A surface of helices lined with leucine, isoleucine and aromatic rings poses a problem of fit: nonpolar side chains can meet in many ways, and a binder has to cover them while also accommodating the polar groups scattered among them. Here that surface belongs to a homeobox domain-containing protein from Rotaria, and the binder is an antibody Fv. Every complex described is a computed model, and every binding outcome is a prediction drawn from such models, with nothing measured.

The target sequence is: MVHEDFIWQFFAERAAQFVQVEKNFTNEQIQYLRQYYTTNKCPGIDEIEEIANHLNINGIIYQINLLNWFCGALIAELAVEQRRYEAKITAA

The starting Fv is: VH: QVQLVQSGAEVKKPGSSVKVSCKASGGSFLLTAIGWVRQAPGQGLEWMGVIVPIYGNTDYPQRFQGRVTITADESTATAYMELRSLRSDDTAVYYCARGNNFFIFFSPLHYWGQGTLVTVSS VL: DIQMTQSPSSLSASVGDRVTITCRASDMVFSALNWYQHKPGEAPKLLIYSASKLHTGVPSRFSGSGSGTDFTLTINNLQPEDFATYYCQQNLFSTASFGGGTKVEIK

The predicted pose of the binder on its target:
Amino acid sequence: MVHEDFIWQFFAERAAQFVQVEKNFTNEQIQYLRQYYTTNKCPGIDEIEEIANHLNINGIIYQINLLNWFCGALIAELAVEQRRYEAKITAA
Amino acid sequence: QVQLVQSGAEVKKPGSSVKVSCKASGGSFLLTAIGWVRQAPGQGLEWMGVIVPIYGNTDYPQRFQGRVTITADESTATAYMELRSLRSDDTAVYYCARGNNFFIFFSPLHYWGQGTLVTVSS
Amino acid sequence: DIQMTQSPSSLSASVGDRVTITCRASDMVFSALNWYQHKPGEAPKLLIYSASKLHTGVPSRFSGSGSGTDFTLTINNLQPEDFATYYCQQNLFSTASFGGGTKVEIK
Repeated sequence: MVHEDFIWQFFAERAAQFVQVEKNFTNEQIQYLRQYYTTNKCPGIDEIEEIANHLNINGIIYQINLLNWFCGALIAELAVEQRRYEAKITAA
Repeated sequence: QVQLVQSGAEVKKPGSSVKVSCKASGGSFLLTAIGWVRQAPGQGLEWMGVIVPIYGNTDYPQRFQGRVTITADESTATAYMELRSLRSDDTAVYYCARGNNFFIFFSPLHYWGQGTLVTVSS
Repeated sequence: DIQMTQSPSSLSASVGDRVTITCRASDMVFSALNWYQHKPGEAPKLLIYSASKLHTGVPSRFSGSGSGTDFTLTINNLQPEDFATYYCQQNLFSTASFGGGTKVEIK
């Protein structure tokens, strides 16, 4: 119960940040990022450079935006997983 | 190739402070998270906290809150861990470690420094 | 804070054996569970991340399984170089925590 409130506050704060991060990308770029996420959810810096090159974007601001995008996508997935876990426990 | 090189061993007296450095090379310093882990003799690994250099934010376990400060110097690509009010049970090997990005959760520690022995004795 | 309970605290095994080490979290950590190998005089080394993913360069005789709260590290065909202490670590939140460790000794 106390743990549950902390987790949902954490997810809510990060969800708001994620909406702002996605505004830095076009719909076409988001499609590419979502496809990439299915194969690698936690890209390292070298992989972020590869993604940036593919999207033809440069500079540290875009690298930060990309890292934040993958962080946000992971948090969104964890929020869904947490909701499923709580549904299981409640039904038992 | 990523390397983390730590400062040398130290002998300290109870009540004093120690500041261990961790110089990163061969990779991005700003876009990663730098964590600190220690191991006292005969004990397991103990998490001490983390910094994300690009944002400067830190987080510490409650047991270290108030005694530890982790900082980063962008210009030298160096992280520091300062532990204050030293006690004999702070005798340990202190490691810095980092992952591949600036995620402070869900991301493992891919690279480790060589360790710094801090001995606290009277 | 999430407590990680590792068992056994130590074990003895022969070269060629299969060994199993378990790790239990006091609360849900999903797949945010890593395994490290630590030998005296060396820095810890990442073996497994995200519960079951093998880190680059780690031999395939190492495997990890589990999700949620119960996790297992398995070493098949134990080799002399596998004599070490193994630690699990949860990293779901920024205040990560380690298990107490399992020392694997060769008979």

Antibody residues carry HC or LC, for heavy or light chain, and are numbered sequentially along each chain. Residues without a prefix belong to the target.

At the start, HC L31 lies against I45, Q63, I64 and L67, and HC Y55 hydrogen bonds to N68. In the third heavy-chain loop, HC N100 and HC N101 bond to the target backbone, while nearby phenylalanines cover the helix from I64 to L78. LC F30 and LC M28 follow that helix toward Y85, and LC F93 meets H3, F6 and I7. Each variant is made from, and compared with, the reference, meaning the best design so far.

The first variant combines HC F102->Y, LC M28->H and LC F93->W, and its predicted affinity is essentially unchanged. HC Y102 keeps L67, leaves I64 and trades packing against N68 for a hydrogen bond. LC H28 rests on Y85 as methionine does, and LC W93 covers F6 and F10 in place of H3, F6 and I7. LC D27 loses its bond to H3, so gains and losses may cancel. The starting design remains the reference.

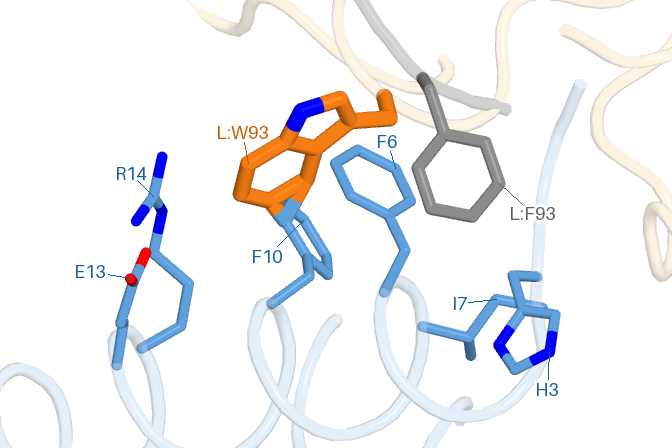
LC F93->W is shown near H3, F6, I7 and F10, with the old side chain gray, the new one orange and target residues blue. Here and below, any dashes link polar atoms that lie close in one sampled model; the text follows the consensus of the predictions, so the two can differ.

With HC L31->R, HC N101->Y and LC F93->L, the Fv is predicted to bind far more weakly. The model cannot place it reliably, so only the old contacts offer clues. Arginine would bring a charge among I45, I64 and L67, and tyrosine may not reproduce the bond from HC N101 to the P43 backbone.

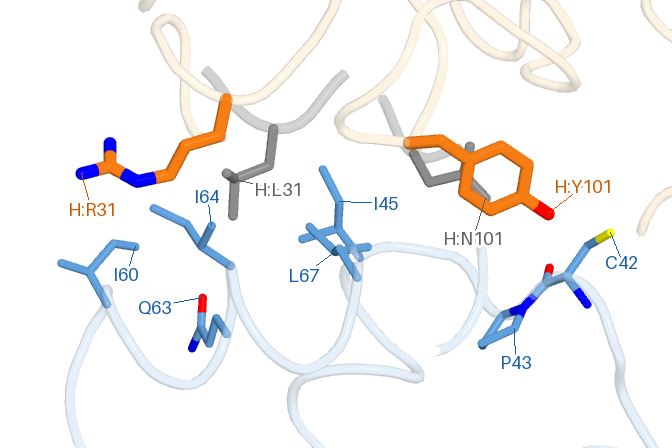
HC L31->R and HC N101->Y are shown with P43, I45, I64 and L67.

Next come HC L30->K, HC F105->E and LC L92->I, and predicted affinity falls. The new arrangement is uncertain. In the reference both leucines only graze the target, whereas HC F105 sits against F10, C71 and I75. Putting a carboxylate in that nonpolar setting, where it would have to shed water, is the likeliest cost.

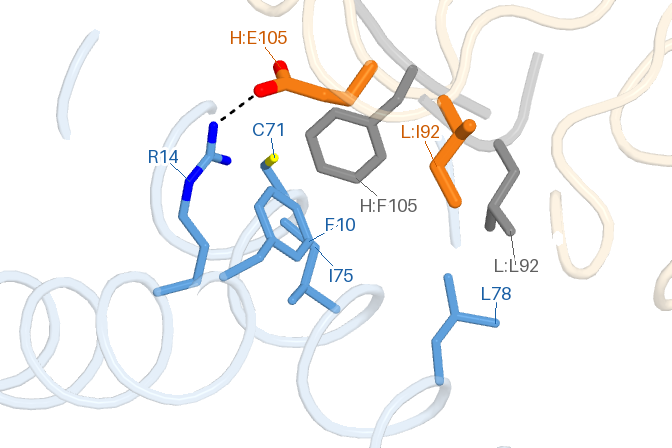
HC F105->E and LC L92->I appear beside F10, C71, I75 and L78.

The variant carrying HC T32->W, HC F102->I and HC F106->Y is predicted to bind worse. It yields no dependable structure. HC T32 just reaches I45, and a bulky indole may be hard to fit there, but the packing of HC F102 near L67 and HC F106 on L74 and L78 could also be disturbed.

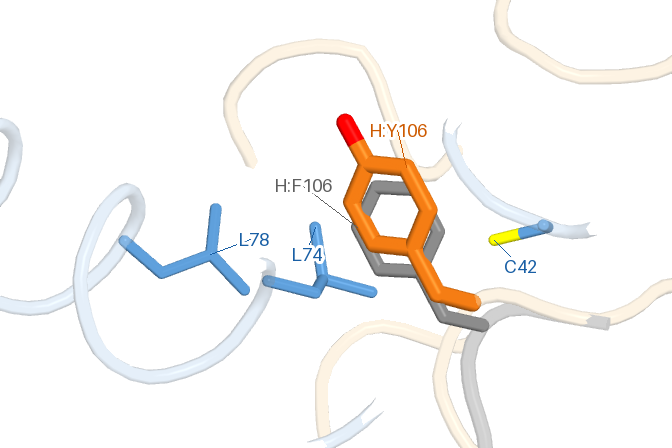
HC F106->Y is drawn with C42, L74 and L78.

Pairing HC F106->Y with LC M28->I makes predicted affinity rise. HC Y106 retains L74 but gives up L78, while the branched LC I28 keeps Y85 and adds V2. That extra nonpolar contact may help, even as LC D27 loses its hydrogen bond to H3, although neither mutation is tested alone. Both are carried into the new reference.

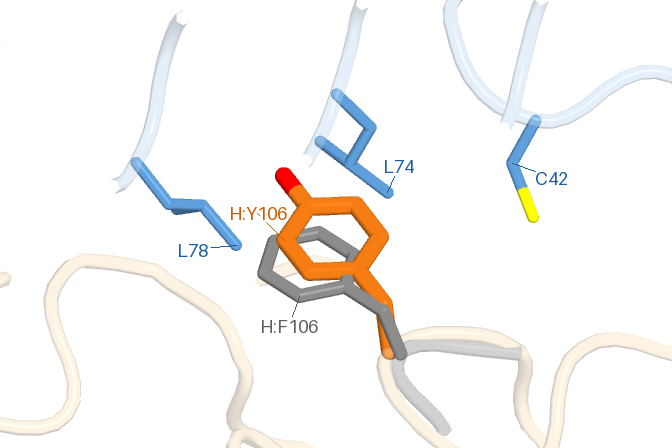
HC F106->Y is seen against C42, L74 and L78.

After HC V52->T, HC T58->A and HC F102->L, the antibody is predicted to bind more tightly. HC F102 contacts only L67 in the reference, and leucine reaches both I64 and L67, suggesting that an aliphatic shape suits this stretch of helix. The other two positions make no lasting target contact, so any contribution from them is probably indirect. Elsewhere, LC F30 gains F11 and HC Y106 takes over C42 from HC F103, while HC L31 leaves L67. This variant becomes the reference.

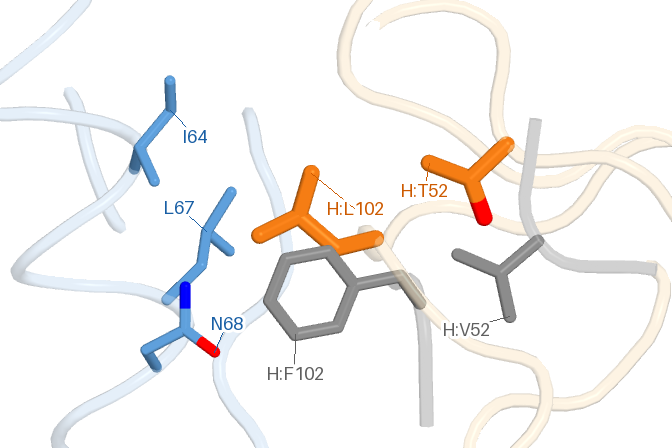
HC F102->L and HC V52->T are shown with I64, L67 and N68.

Introducing HC Y55->L, HC Y106->A and LC F93->Y sends predicted affinity sharply down. Leucine cannot make the side-chain hydrogen bond to N68, and alanine is too short to cover C42, L74 and L78. LC Y93 leaves F6 and F10 and merely brushes I7. The Fv shifts and picks up other contacts, which apparently do not compensate.

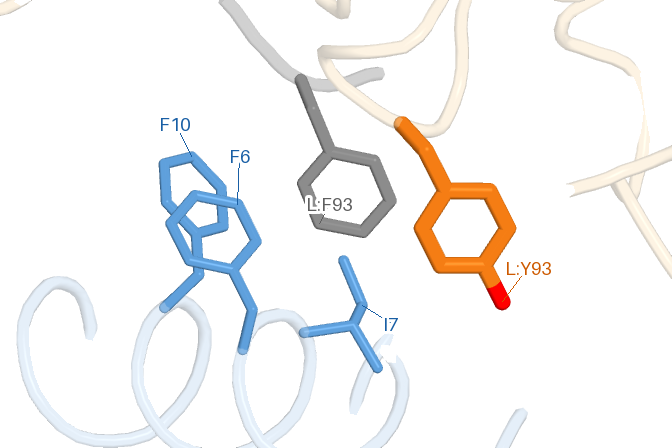
LC F93->Y appears with F6, I7 and F10.

A variant with HC Y55->V, HC L102->N and LC F93->E is predicted to bind much worse. Its placement is unresolved, but the chemistry suggests several costs. Valine has no hydroxyl to offer N68, asparagine puts a polar amide where leucine meets I64 and L67, and glutamate replaces the ring lying against F6 and F10.

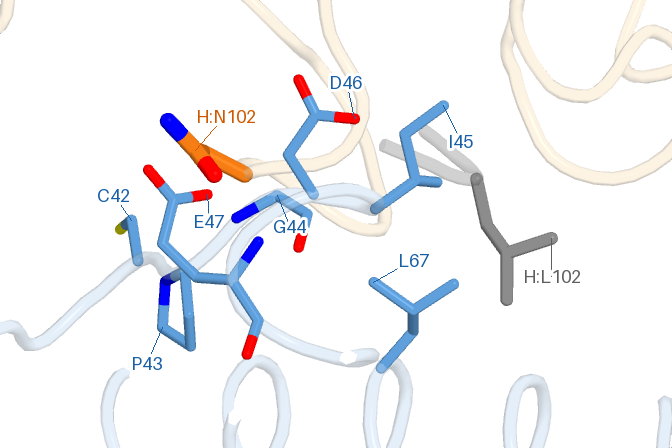
HC L102->N, with the variant laid onto the earlier design's pose, is shown near P43, I45 and L67.

When HC Y55->N, HC N100->P and HC F103->Y are combined, predicted affinity falls steeply. No trustworthy complex emerges. In the reference, HC N100 pairs backbone to backbone with I45. Proline lacks an amide hydrogen and restricts the main chain, so it could upset that pairing, while the short HC N55 may fail to reach N68. HC F103 has only glancing contacts to lose at this stage.

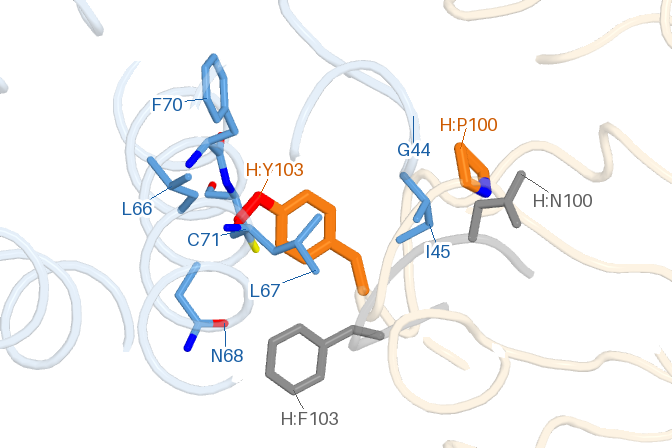
HC F103->Y and HC N100->P are drawn with G44, I45, N68 and C71.

The set HC Y55->F, HC F103->H and HC Y106->R gives an Fv predicted to bind far more weakly. Without its hydroxyl, HC F55 loses N68 and only skims I64. HC H103 bonds to N68 instead, and HC R106 bonds to the K41 backbone while losing L78. New hydrogen bonds do not guarantee a gain, perhaps because partly burying polar groups costs more than the bonds return.

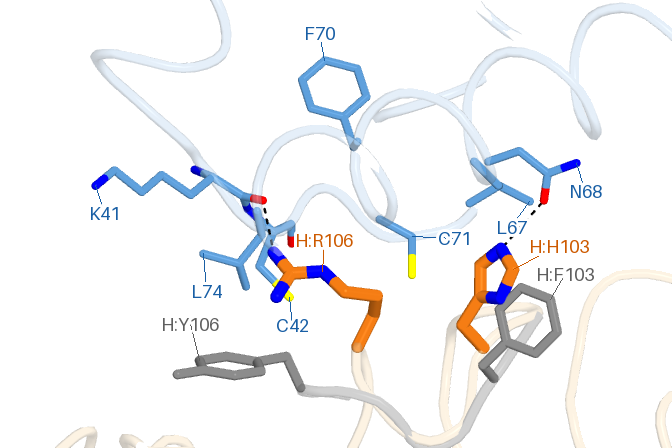
HC Y106->R and HC F103->H are shown among K41, C42, N68, C71 and L74.

With HC S28->T, HC T32->Y and LC F30->M, predicted affinity drops a long way. LC F30 spans I7, F11, L78 and Q82, linking separate target helices, whereas methionine lies along only one, at E77, L78 and E81. HC Y32 still meets I45, and HC T28 remains peripheral. The Fv also moves, drawing HC L31 off I60 and Q63, so packing lost by either chain could be responsible.

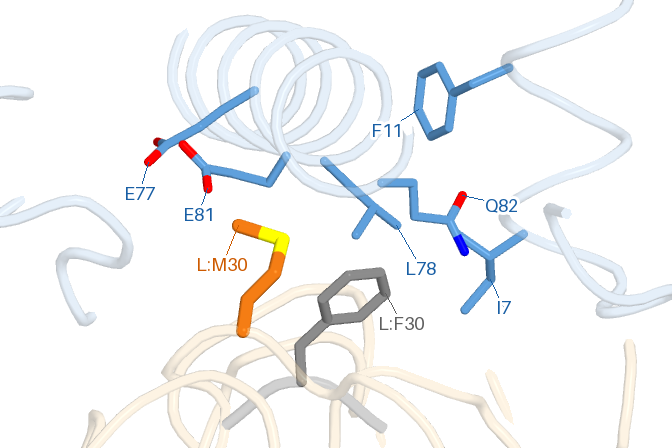
LC F30->M is seen with I7, F11, E77, L78, E81 and Q82.

The variant bearing HC L31->M, HC T32->W and HC I54->F is predicted to bind much worse. HC M31 extends its reach to I45 and L67, HC W32 stays on I45, and HC F54 keeps I64 but loses I60. Meanwhile the backbone bond between HC N100 and I45 disappears. One reading is that larger side chains crowd this corner and spoil a precise polar contact, despite the methionine's broader coverage.

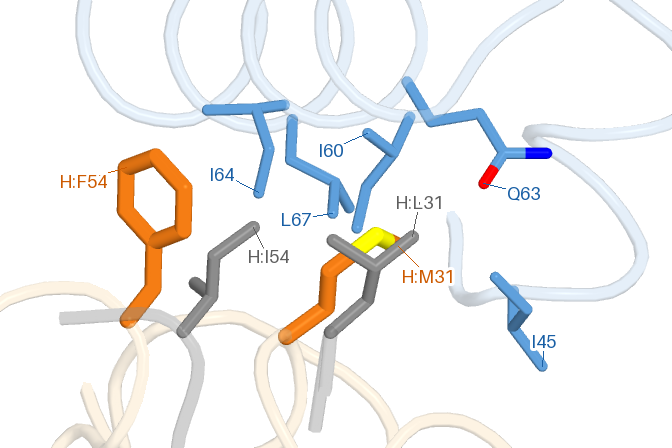
HC L31->M and HC I54->F appear beside I45, I60, Q63, I64 and L67.

Combining HC Y55->E with LC F30->G lowers predicted affinity greatly. The model settles on no reliable orientation. Glycine removes the whole side chain lying among I7, F11, L78 and Q82, and glutamate, though capable of hydrogen bonding, probably cannot present a partner to N68 as tyrosine does.

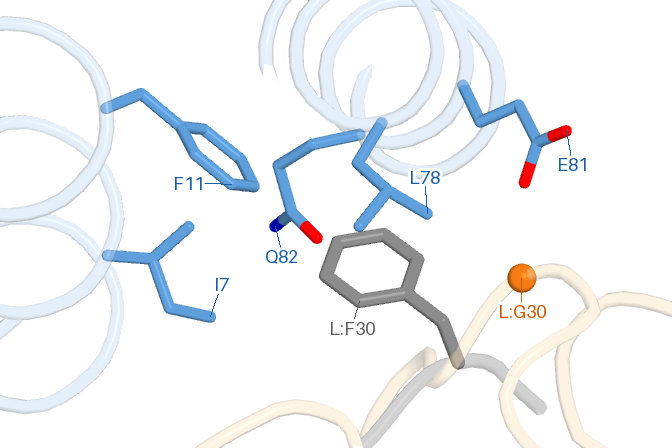
LC F30->G is drawn with I7, F11, L78 and Q82.

With HC L30->P, HC Y106->F and LC F93->R, the Fv is predicted to bind better. LC R93 leaves the phenylalanine's site on F6 and F10 to lie against D5 and W8 and hydrogen bond to Q82. An acid, an aromatic ring and an amide are all suitable neighbors for arginine. HC F106 covers the same C42, L74 and L78 as tyrosine, and HC P30, like leucine, only grazes I60. The binder shifts, bringing HC Y55 onto F10 and HC N57 onto F6, although HC L102 leaves I64 and HC D59 approaches the like-charged D5. Arginine is a plausible contributor, but its effect is not isolated. All three mutations enter the reference.

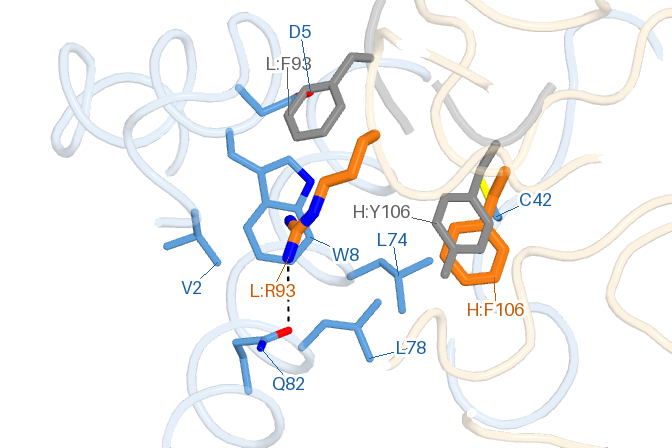
HC Y106->F and LC F93->R are shown with D5, W8, C42, L74, L78 and Q82.

Applying HC P30->L, LC I28->H and LC R93->F makes predicted affinity fall sharply. LC F93 returns to F6 and F10, abandoning D5, W8 and Q82, and LC H28 loses Y85. As the Fv moves, HC Y55 parts from both F10 and N68. Closer packing of HC L30 against I60 seems to be little compensation.

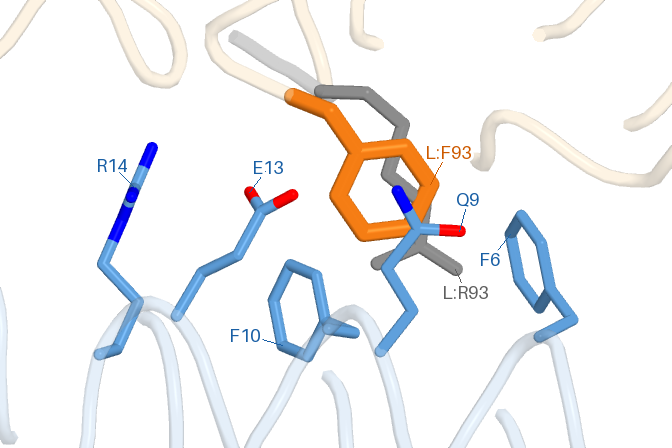
LC R93->F, with the old binder laid onto the new pose, is shown near F6, Q9 and F10.

Making only LC I28->H and LC R93->F, with HC P30 retained, gives a variant predicted to bind far more weakly. Again Y85 and the arginine's partners are lost and the binder shifts, so the light-chain pair is enough to cause a large decline. Histidine at LC 28 is tolerated in the first variant, which points toward the loss of arginine, though that comparison involves a different background.

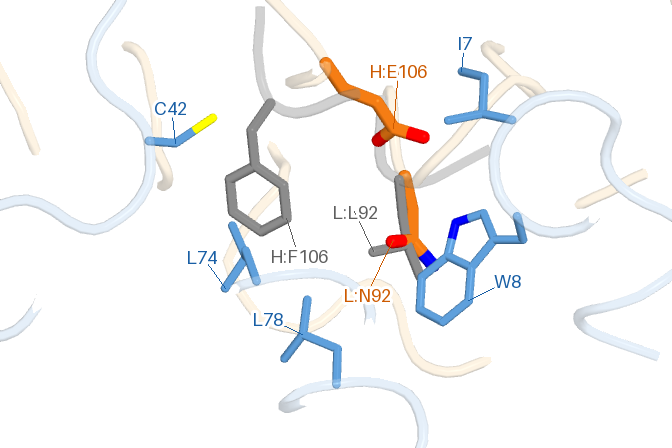
HC F106->E and LC L92->N, with the variant laid onto the earlier design's pose, are shown with W8, C42, L74 and L78.

Made from the same reference, and tried just before that light-chain pair, the variant with HC D59->E, HC F106->E and LC L92->N is predicted to bind much worse. Its structure is uncertain. HC E106 would put a charge against C42, L74 and L78, HC E59 preserves the negative charge near D5, and LC N92 replaces a leucine that lies against W8. Neither variant displaces the reference.

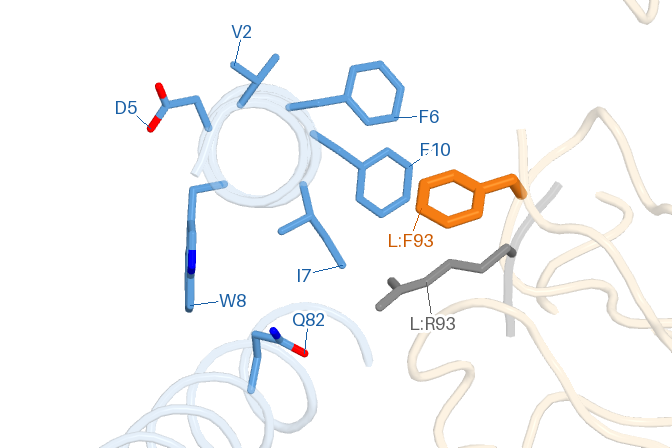
LC R93->F, from the light-chain pair, appears with D5, F6, I7, W8, F10 and Q82.

For HC L31->A, LC R93->G and LC T95->V, predicted affinity falls a great deal. The complex cannot be modeled with confidence. Alanine would withdraw most of the side chain touching I45, I60, Q63 and I64, and glycine leaves nothing to meet D5, W8 and Q82. LC T95 hardly reaches D5, so the two truncations are the more likely causes.

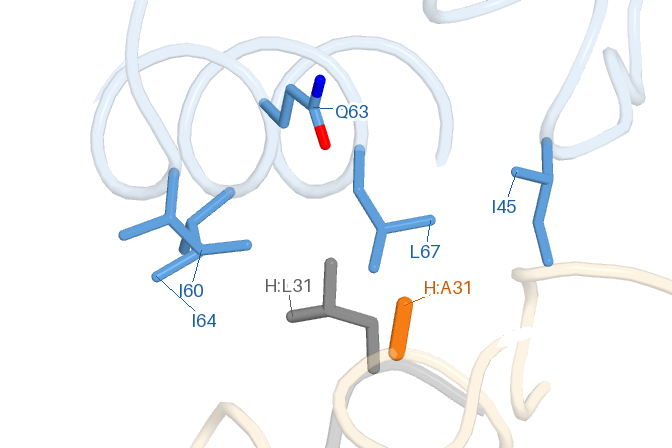
HC L31->A is drawn with I45, I60, Q63, I64 and L67.

The best design overall carries HC L30->P, HC V52->T, HC T58->A, HC F102->L, LC M28->I and LC F93->R, with HC 106 back at its original phenylalanine. It is predicted to bind far more tightly than the starting Fv, and its interface is modeled with confidence.

Its sequence is: VH: QVQLVQSGAEVKKPGSSVKVSCKASGGSFPLTAIGWVRQAPGQGLEWMGVITPIYGNADYPQRFQGRVTITADESTATAYMELRSLRSDDTAVYYCARGNNLFIFFSPLHYWGQGTLVTVSS VL: DIQMTQSPSSLSASVGDRVTITCRASDIVFSALNWYQHKPGEAPKLLIYSASKLHTGVPSRFSGSGSGTDFTLTINNLQPEDFATYYCQQNLRSTASFGGGTKVEIK

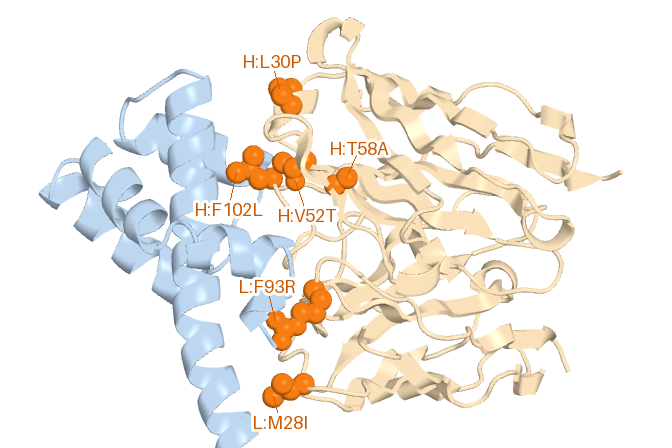
The whole final complex is shown with the target pale blue, the binder pale orange and the side chains that differ from the start as orange spheres.

The predictions favor a nonpolar core built on the third heavy-chain loop. HC F103 covers F6, I7, F10 and F11, HC F105 reaches from I7 and W8 to the helix bearing C71 and I75, and HC 106 presents a ring, phenylalanine or tyrosine, to C42, L74 and L78. Around them, the preferred designs have leucine at HC 31 and HC 102, isoleucine at LC 28 against Y85, and phenylalanine at LC 30 over L78 and Q82.

They also favor polar groups with particular partners: HC Y55 with N68, HC N100 and HC N101 with the backbone of I45 and P43, and LC R93 among D5, W8 and Q82. Predicted affinity falls in variants that put charge into the nonpolar core, truncate its side chains, place a large ring at HC 32 or proline at HC 100, or replace HC Y55. Because the mutations come in groups, each of these preferences is an inference, but together they favor close nonpolar packing that leaves the hydrogen bonds around it intact.